# Designing a nanobody against an MC1 family chromosomal protein

The target is a non-histone chromosomal MC1 family protein: MVREDGKRNFALREEDGSEPSEFSGNMPRQAALKAARTLEPAPSEEEAERTTIRLREKGTEKVHEYEGWAWNDDAPEVDEADDEFWLNDLESITKANVSKQGIEYLDEE

The starting nanobody is: QLQLVESGGGLVQAGGSMRLSCAASRNILSDLMGWHRQAPGKQRELVAKIEGGKTDEADSVKGRFTISRDNTKNTVYLQMNSLKVEDTAVYYCAAVDSDNFTSYWGQGTQVTVSS

The two are predicted to dock like this:
Amino acid sequence: MVREDGKRNFALREEDGSEPSEFSGNMPRQAALKAARTLEPAPSEEEAERTTIRLREKGTEKVHEYEGWAWNDDAPEVDEADDEFWLNDLESITKANVSKQGIEYLDEE
Amino acid sequence: QLQLVESGGGLVQAGGSMRLSCAASRNILSDLMGWHRQAPGKQRELVAKIEGGKTDEADSVKGRFTISRDNTKNTVYLQMNSLKVEDTAVYYCAAVDSDNFTSYWGQGTQVTVSS
């Protein structure tokens, strides 16, 4: 279902079929990146383990499948006059990437 | 658009405890969440942050303050123990949106620690 701001909601689907978390995005990949950012980060992207991420588009039986991985990286620098100033106090931030693996429909056999 | 509302501040005796809450208007699991404070005449400083499953507290409060999150309530907490007079400040909840690195701030809640 589409939110008032044009974004879509996706339920993170666990192996046991539970859906404890929701993520939003204009596209499924944006939601997948958000989910991947919650993974335990590795010290570098090269060391990060790939984890399966399954996102059910809320209001449908459509499940987007991604591999996701996360790592610690330098926080972005921002101008001191910007409202983002506290970002410059961070040593690192979690970054993530994902790779689309396919689409599945839950009501299919 | 993310809205943050702090609560739980007030007057407390030195050595006491207090828990601050920050209710978010949406799921904040993927965001960097933080508590900041600003004492009179001082610059705002980061007190604690939580990102994914990782937490970090500033050295000045480590061992006394703990940040945590309840994802079912879209709420971040700051548990403050062994409070000192120098912890007196306005405490702000802040978030960095993971999509665009935009910061969002709450209105703040006053914590006053009396001797």

The site combines a target helix bearing Leu33, Lys34, Arg37 and Thr38 with strand residues such as Ile93 and Thr94. It also takes in a stretch where acidic Asp83 and Glu84 lead into hydrophobic Phe85, Trp86 and Leu87. Numbering is sequential along each chain and follows no antibody scheme.

All structures and outcomes here are computed predictions about the interface, not measurements. Each round alters the baseline, meaning the best design so far.

## 1. A95L, F101H and S103R

With A95L, F101H and S103R in CDR3, the nanobody is predicted to bind more weakly than the starting design. Neither molecule can be placed reliably on the target, so contacts offer no explanation.

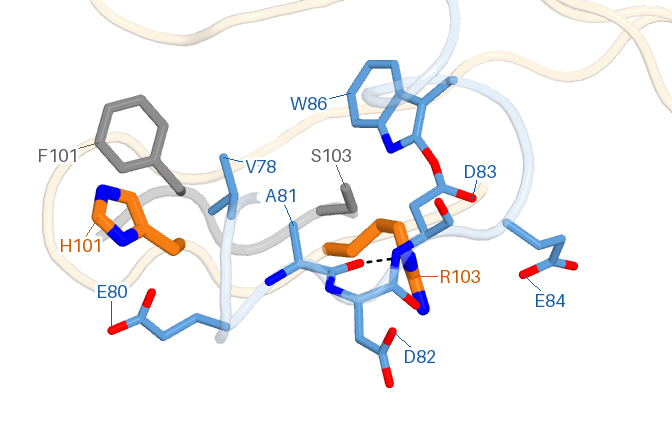
S103R and F101H with target residues including Asp83, Glu84 and Trp86; old side chains are gray, new ones orange and the target's blue. These views use one predicted model apiece and draw its polar contacts as dashes; only those that persist from model to model count as bonds in the text.

## 2. N27Q, L29Y and A94W

N27Q and L29Y in CDR1, together with A94W in CDR3, give a predicted loss. All three add bulk, but the binding geometry is too uncertain to say whether crowding is responsible.

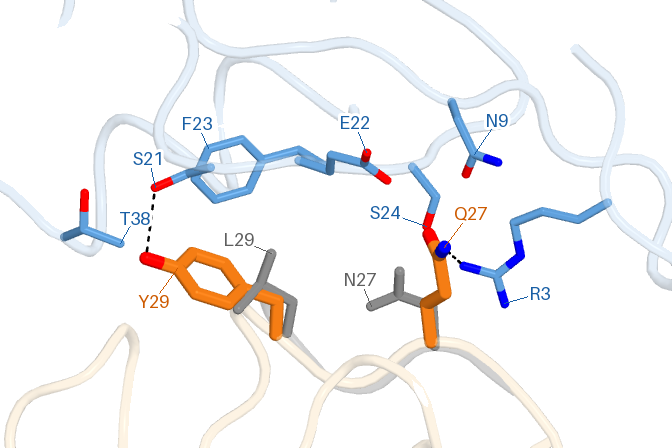
L29Y and N27Q with target Ser21, Glu22, Phe23 and Thr38, the old binder overlaid on the new pose.

## 3. G52E, D99S and S103T

Combining G52E in CDR2 with D99S and S103T in CDR3 is predicted to be damaging. In effect, a negative charge moves from one loop to the other, and still no dependable binding mode emerges.

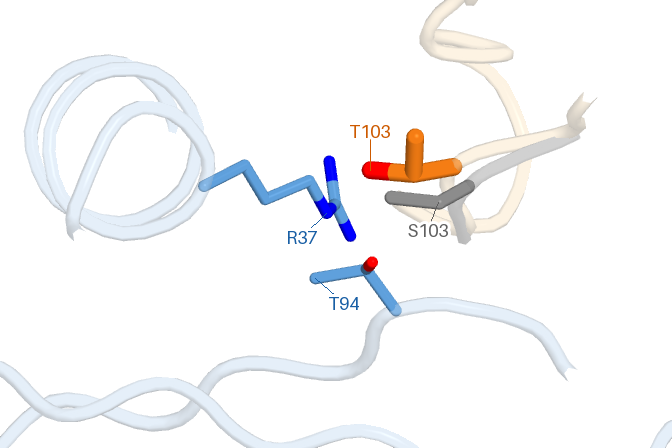
S103T with target Arg37 and Thr94, the old binder overlaid on the new pose.

## 4. E51Q, G52N and S103K

The variant carrying E51Q, G52N and S103K is predicted to bind worse. It has neighbouring amides in CDR2 and an extra positive charge in CDR3, but its placement is too doubtful to assign them partners.

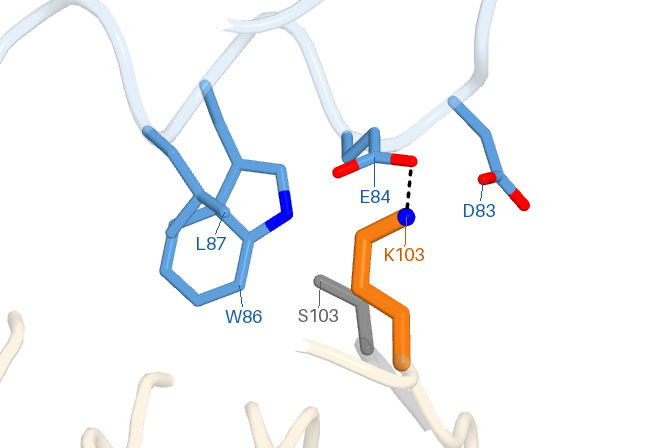
S103K with target Asp83, Glu84, Trp86 and Leu87.

## 5. E51Y, F101N and S103K

E51Y, F101N and S103K produce a predicted loss. CDR2 gains an aromatic ring and CDR3 gives one up, again without an interpretable interface. The starting design remains the baseline.

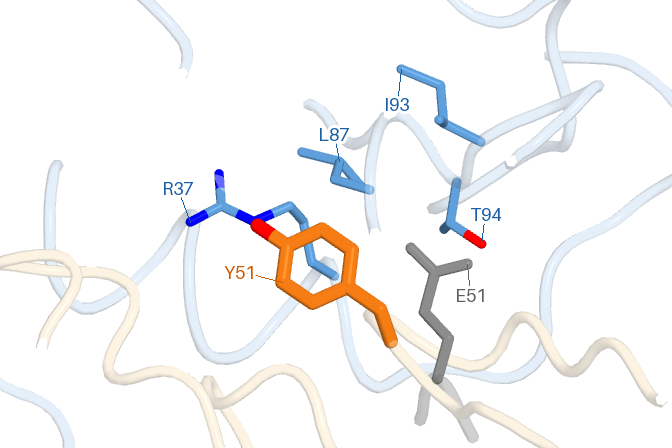
E51Y with target Arg37, Leu87, Ile93 and Thr94.

## 6. E51D and G52N

With E51D and G52N in CDR2, the nanobody is predicted to bind more tightly, and both enter the baseline. It now adopts a well-defined position. Its Asp51 forms a salt bridge with target Arg37 and hydrogen bonds to Thr94, including the backbone. Next door, Asn52 hydrogen bonds to the target backbone at Arg37 and Leu39 and rests against Thr38 and Thr94.

These short polar side chains plausibly anchor CDR2 across helix and strand. Asn52 also appears in the losing variant of round 4, so its presence does not guarantee a gain.

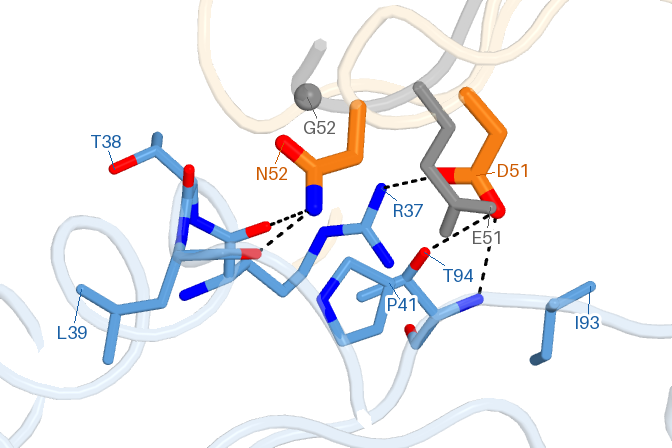
E51D and G52N with target Arg37, Thr38, Leu39 and Thr94.

## 7. S30E, D51Y and S103R

S30E, D51Y and S103R cause a large predicted loss, and the defined binding mode disappears. In the baseline, the binder's Ser30 lies against target Lys34 and bonds through its backbone to Arg37, while Ser103 hydrogen bonds to target Glu84. Tyrosine cannot reproduce the Asp51 salt bridge, which is a likely cost, although all three loops are disturbed at once.

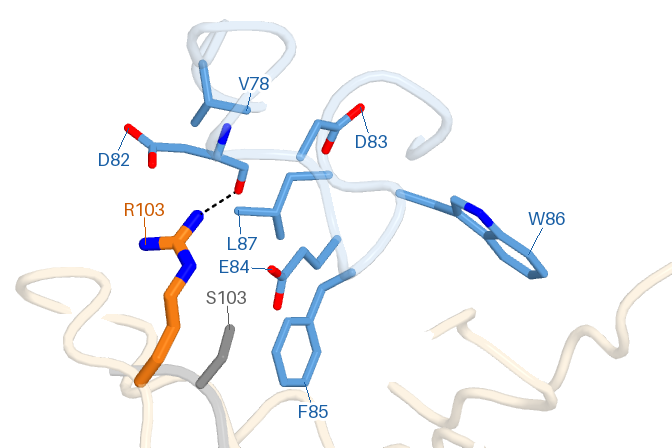
S103R with target Asp82, Asp83, Glu84 and Trp86.

## 8. L32V, M33V and K54R

L32V and M33V in CDR1, with K54R in CDR2, are predicted to be advantageous and are carried forward. Val32 keeps leucine's contacts with target Trp86 and Ile93 but loses Leu90. Val33 grazes Trp86, where methionine had no consistent partner. Arg54 only brushes target Asn72, giving up lysine's hydrogen bonds to Asn72 and Thr94 and its contact with Pro41.

Elsewhere, the binder's Ala94 now meets target Trp86, Ser103 hydrogen bonds to that tryptophan in place of the Glu84 side chain, and framework Trp105 reaches target Phe85. Smaller CDR1 side chains may let this hydrophobic stretch settle closer.

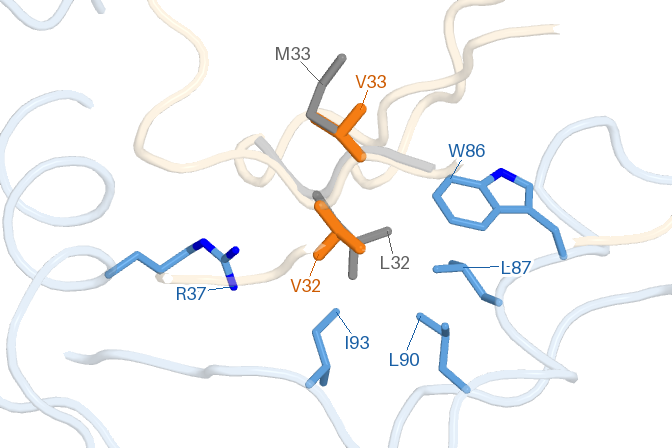
L32V and M33V with target Trp86, Leu87, Leu90 and Ile93.

## 9. L29H, N52S and D97S

After L29H, N52S and D97S, the design is predicted to bind more weakly. His29 sits against target Thr38, which leucine only skimmed, and Ser97 loses aspartate's faint contact with target Lys34. Ser52 keeps the hydrogen bond to the target's Leu39 backbone but drops the one to Arg37, along with the Thr38 contact. Serine may be too short to do asparagine's whole job.

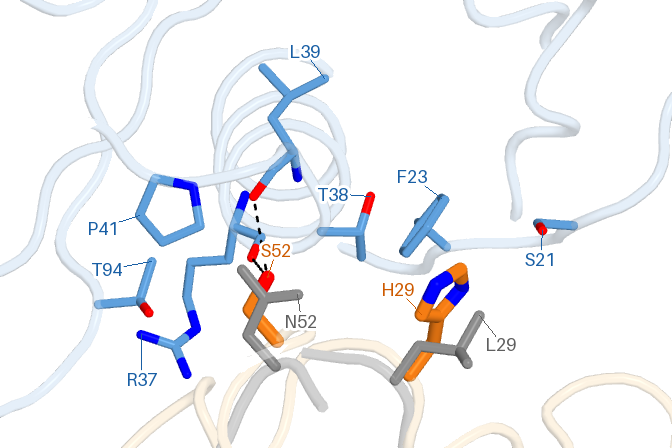
N52S and L29H with target Arg37, Thr38, Leu39 and Thr94.

## 10. L29R and D99W

The pair L29R and D99W is predicted to be damaging. Arg29 replaces glancing contacts with a hydrogen bond to target Ser21 and a firmer fit against Thr38. Trp99 trades aspartate's salt bridges to target Lys7 and Lys34 for contact with Gln30 and Leu33, and the binder's Trp105 leaves target Phe85. The new interactions apparently fail to repay the losses, but neither substitution can be blamed alone.

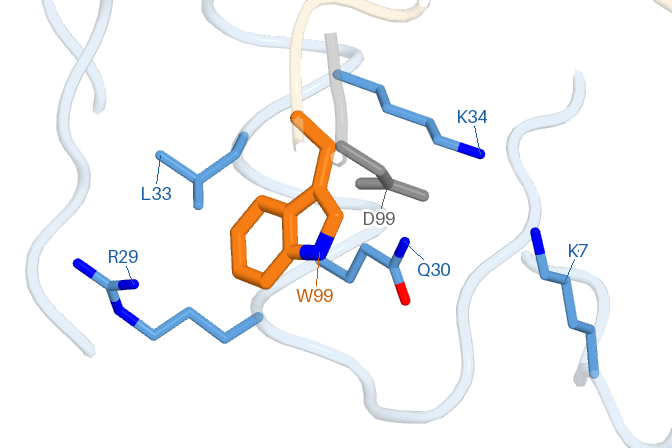
D99W with target Lys7, Gln30, Leu33 and Lys34.

## 11. D51L, D99E and S103F

With D51L, D99E and S103F, the nanobody is predicted to bind far worse and can no longer be positioned with confidence. Glu99 preserves the charge, but the other two substitutions remove polar groups that were in use. Leucine cannot make Asp51's bonds to target Arg37 and Thr94, and phenylalanine lacks the hydroxyl that Ser103 offers to target Asp83 and Trp86. Those seem the likelier causes.

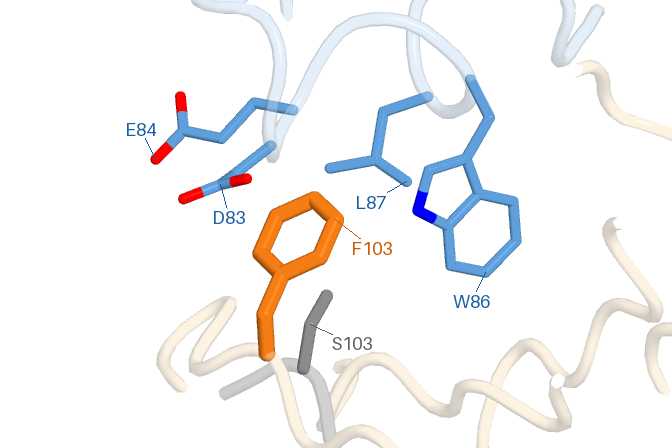
S103F with target Asp83, Glu84, Trp86 and Leu87.

## 12. D97W and S103Y

D97W and S103Y in CDR3 bring a predicted loss. Trp97 makes fuller contact with target Lys34, but that lysine loses its salt bridge to the binder's Asp99. Tyr103 exchanges serine's hydrogen bonds for light touches along target Glu84 to Leu87, and binder Trp105 again parts from Phe85. The rings seem to displace more useful interactions than they supply.

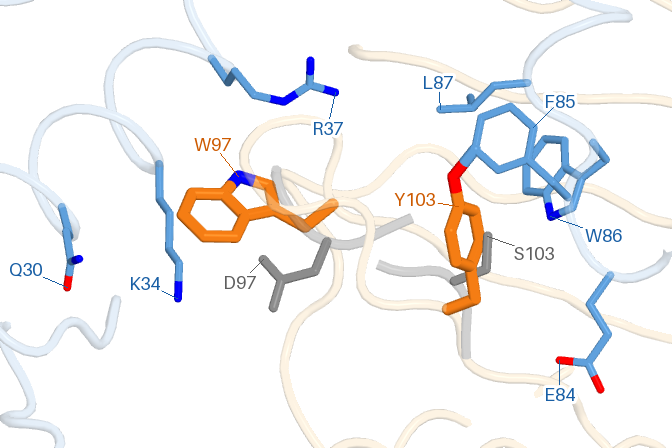
S103Y and D97W with target Lys34, Glu84, Phe85 and Trp86.

## 13. V33M, D51E and N52Y

V33M, D51E and N52Y are predicted to be severely damaging. The restored Met33 grazes target Trp86 much as valine does. Glu51 still reaches the target's Thr94 backbone but loses the Arg37 salt bridge, while Tyr52 leans on Arg37 and Thr38 without asparagine's hydrogen bonds. The binder's Ser30 also loses its bond to Arg37. Since glutamate retains the charge, geometry appears to matter here as well.

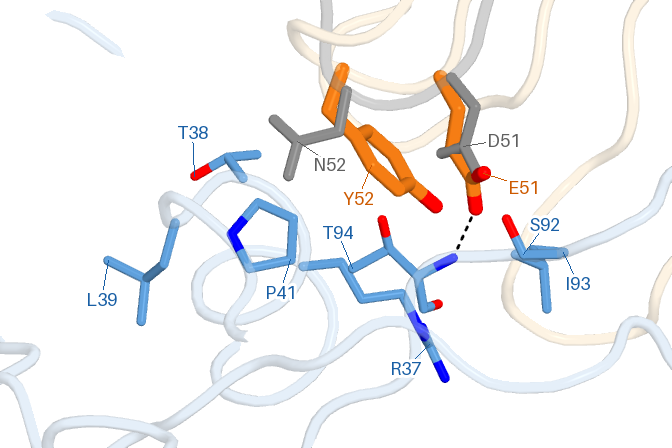
N52Y and D51E with target Arg37, Thr38, Ile93 and Thr94.

## 14. S30W, V96D and D99Q

The S30W, V96D and D99Q variant is predicted to bind worse. Trp30 keeps serine's contacts and adds target Phe23. Asp96 retains target Leu87 but loses Trp86, and a charge is probably unwelcome on that hydrophobic surface. Gln99 gives up the salt bridges, instead touching target Lys34 and bonding to the Gln30 backbone. The binder's Ser103 also loses hydrogen bonds to target Asp83 and Glu84.

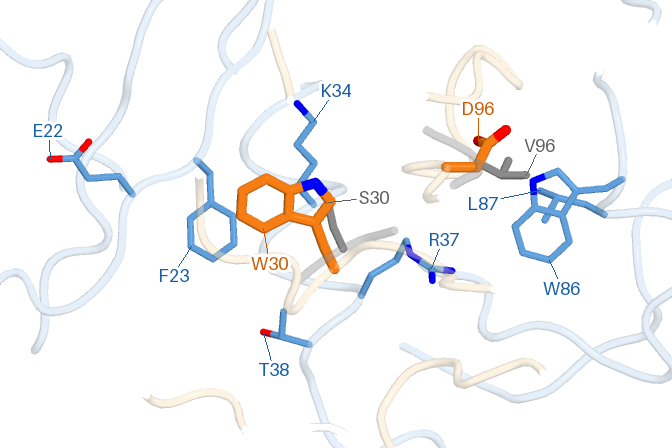
S30W and V96D with target Phe23, Lys34, Trp86 and Leu87.

## 15. N27T, N52Q and F101M

N27T, N52Q and F101M lead to a large predicted loss. Thr27 lacks asparagine's hydrogen bond to the target's Glu22 backbone. Gln52 keeps only the contact with target Thr94, losing the bonds to Arg37 and Leu39. Met101 retains target Ile93 and adds Pro76. The missing hydrogen bonds are the likeliest explanation, suggesting that even an extra methylene misplaces the amide at position 52.

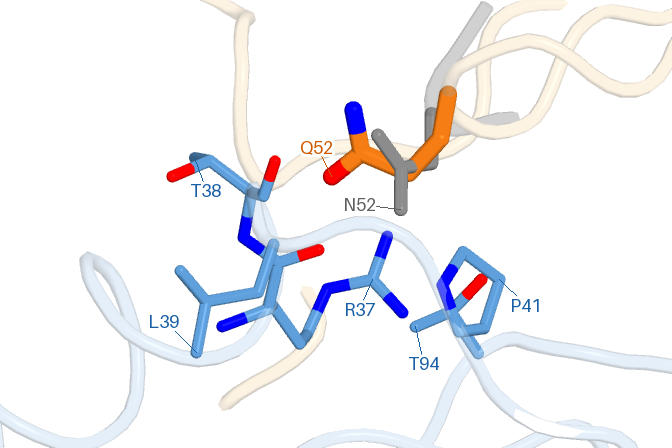
N52Q with target Arg37, Thr38, Leu39 and Thr94.

## 16. V96L, S98L and D99W

With V96L, S98L and D99W in CDR3, the nanobody is predicted to bind much more tightly, and all three are kept. Leu96 adds target Phe85 to valine's contacts with Trp86 and Leu87. Leu98 meets target Ile93, whereas serine lay against Arg37. Trp99 covers target Gln30, Leu33 and Lys34. The binder's Phe101 also gains target Phe85, and framework Leu46 gains Asp89.

Broader hydrophobic burial seems to outweigh the loss of the Asp99 salt bridges and some Ser103 hydrogen bonding. D99W belongs to a losing pair in round 10, so either its value depends on the leucines or L29R masks it there.

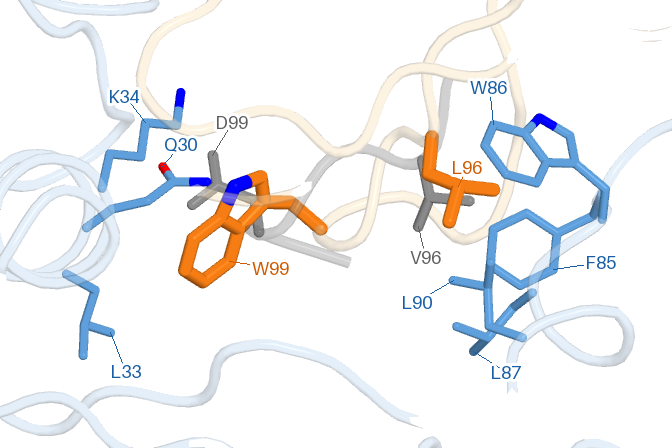
V96L and D99W with target Gln30, Leu33, Lys34, Phe85, Trp86 and Leu87.

## The final design

The overall best comes from round 16 and is predicted to bind far better than the start, with a confidently modelled interface. It carries L32V, M33V, E51D, G52N, K54R, V96L, S98L and D99W.

Its sequence is: QLQLVESGGGLVQAGGSMRLSCAASRNILSDVVGWHRQAPGKQRELVAKIDNGRTDEADSVKGRFTISRDNTKNTVYLQMNSLKVEDTAVYYCAALDLWNFTSYWGQGTQVTVSS

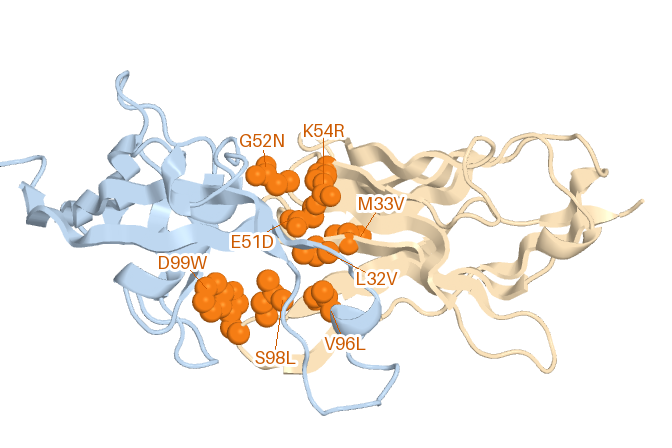
The whole final complex, with the target pale blue, the binder pale orange and side chains that differ from the start as orange spheres.

## What this target wants from a binder

The predictions favor a short, polar CDR2 anchor: aspartate at 51 for target Arg37 and Thr94, and asparagine at 52 for the backbone of Arg37 and Leu39. CDR1 supports it, with Asn27 bonding to target Glu22 and the Ser30 backbone to Arg37.

They also favor hydrophobic cover over target Phe85, Trp86, Leu87 and Ile93. The binder supplies it through compact Val32 and Ala94, leucines at 96 and 98, and Phe101, helped by framework His36, Leu46 and Trp105. Alongside those leucines, tryptophan at 99 suits the target helix around Leu33.

The predictions argue against resizing or neutralizing Asp51, replacing Asn52, putting an acid at 96, or enlarging Ser103, which hydrogen bonds to the target's Glu84 backbone. Because every round changes several residues, these preferences are inferred from combinations and their contacts.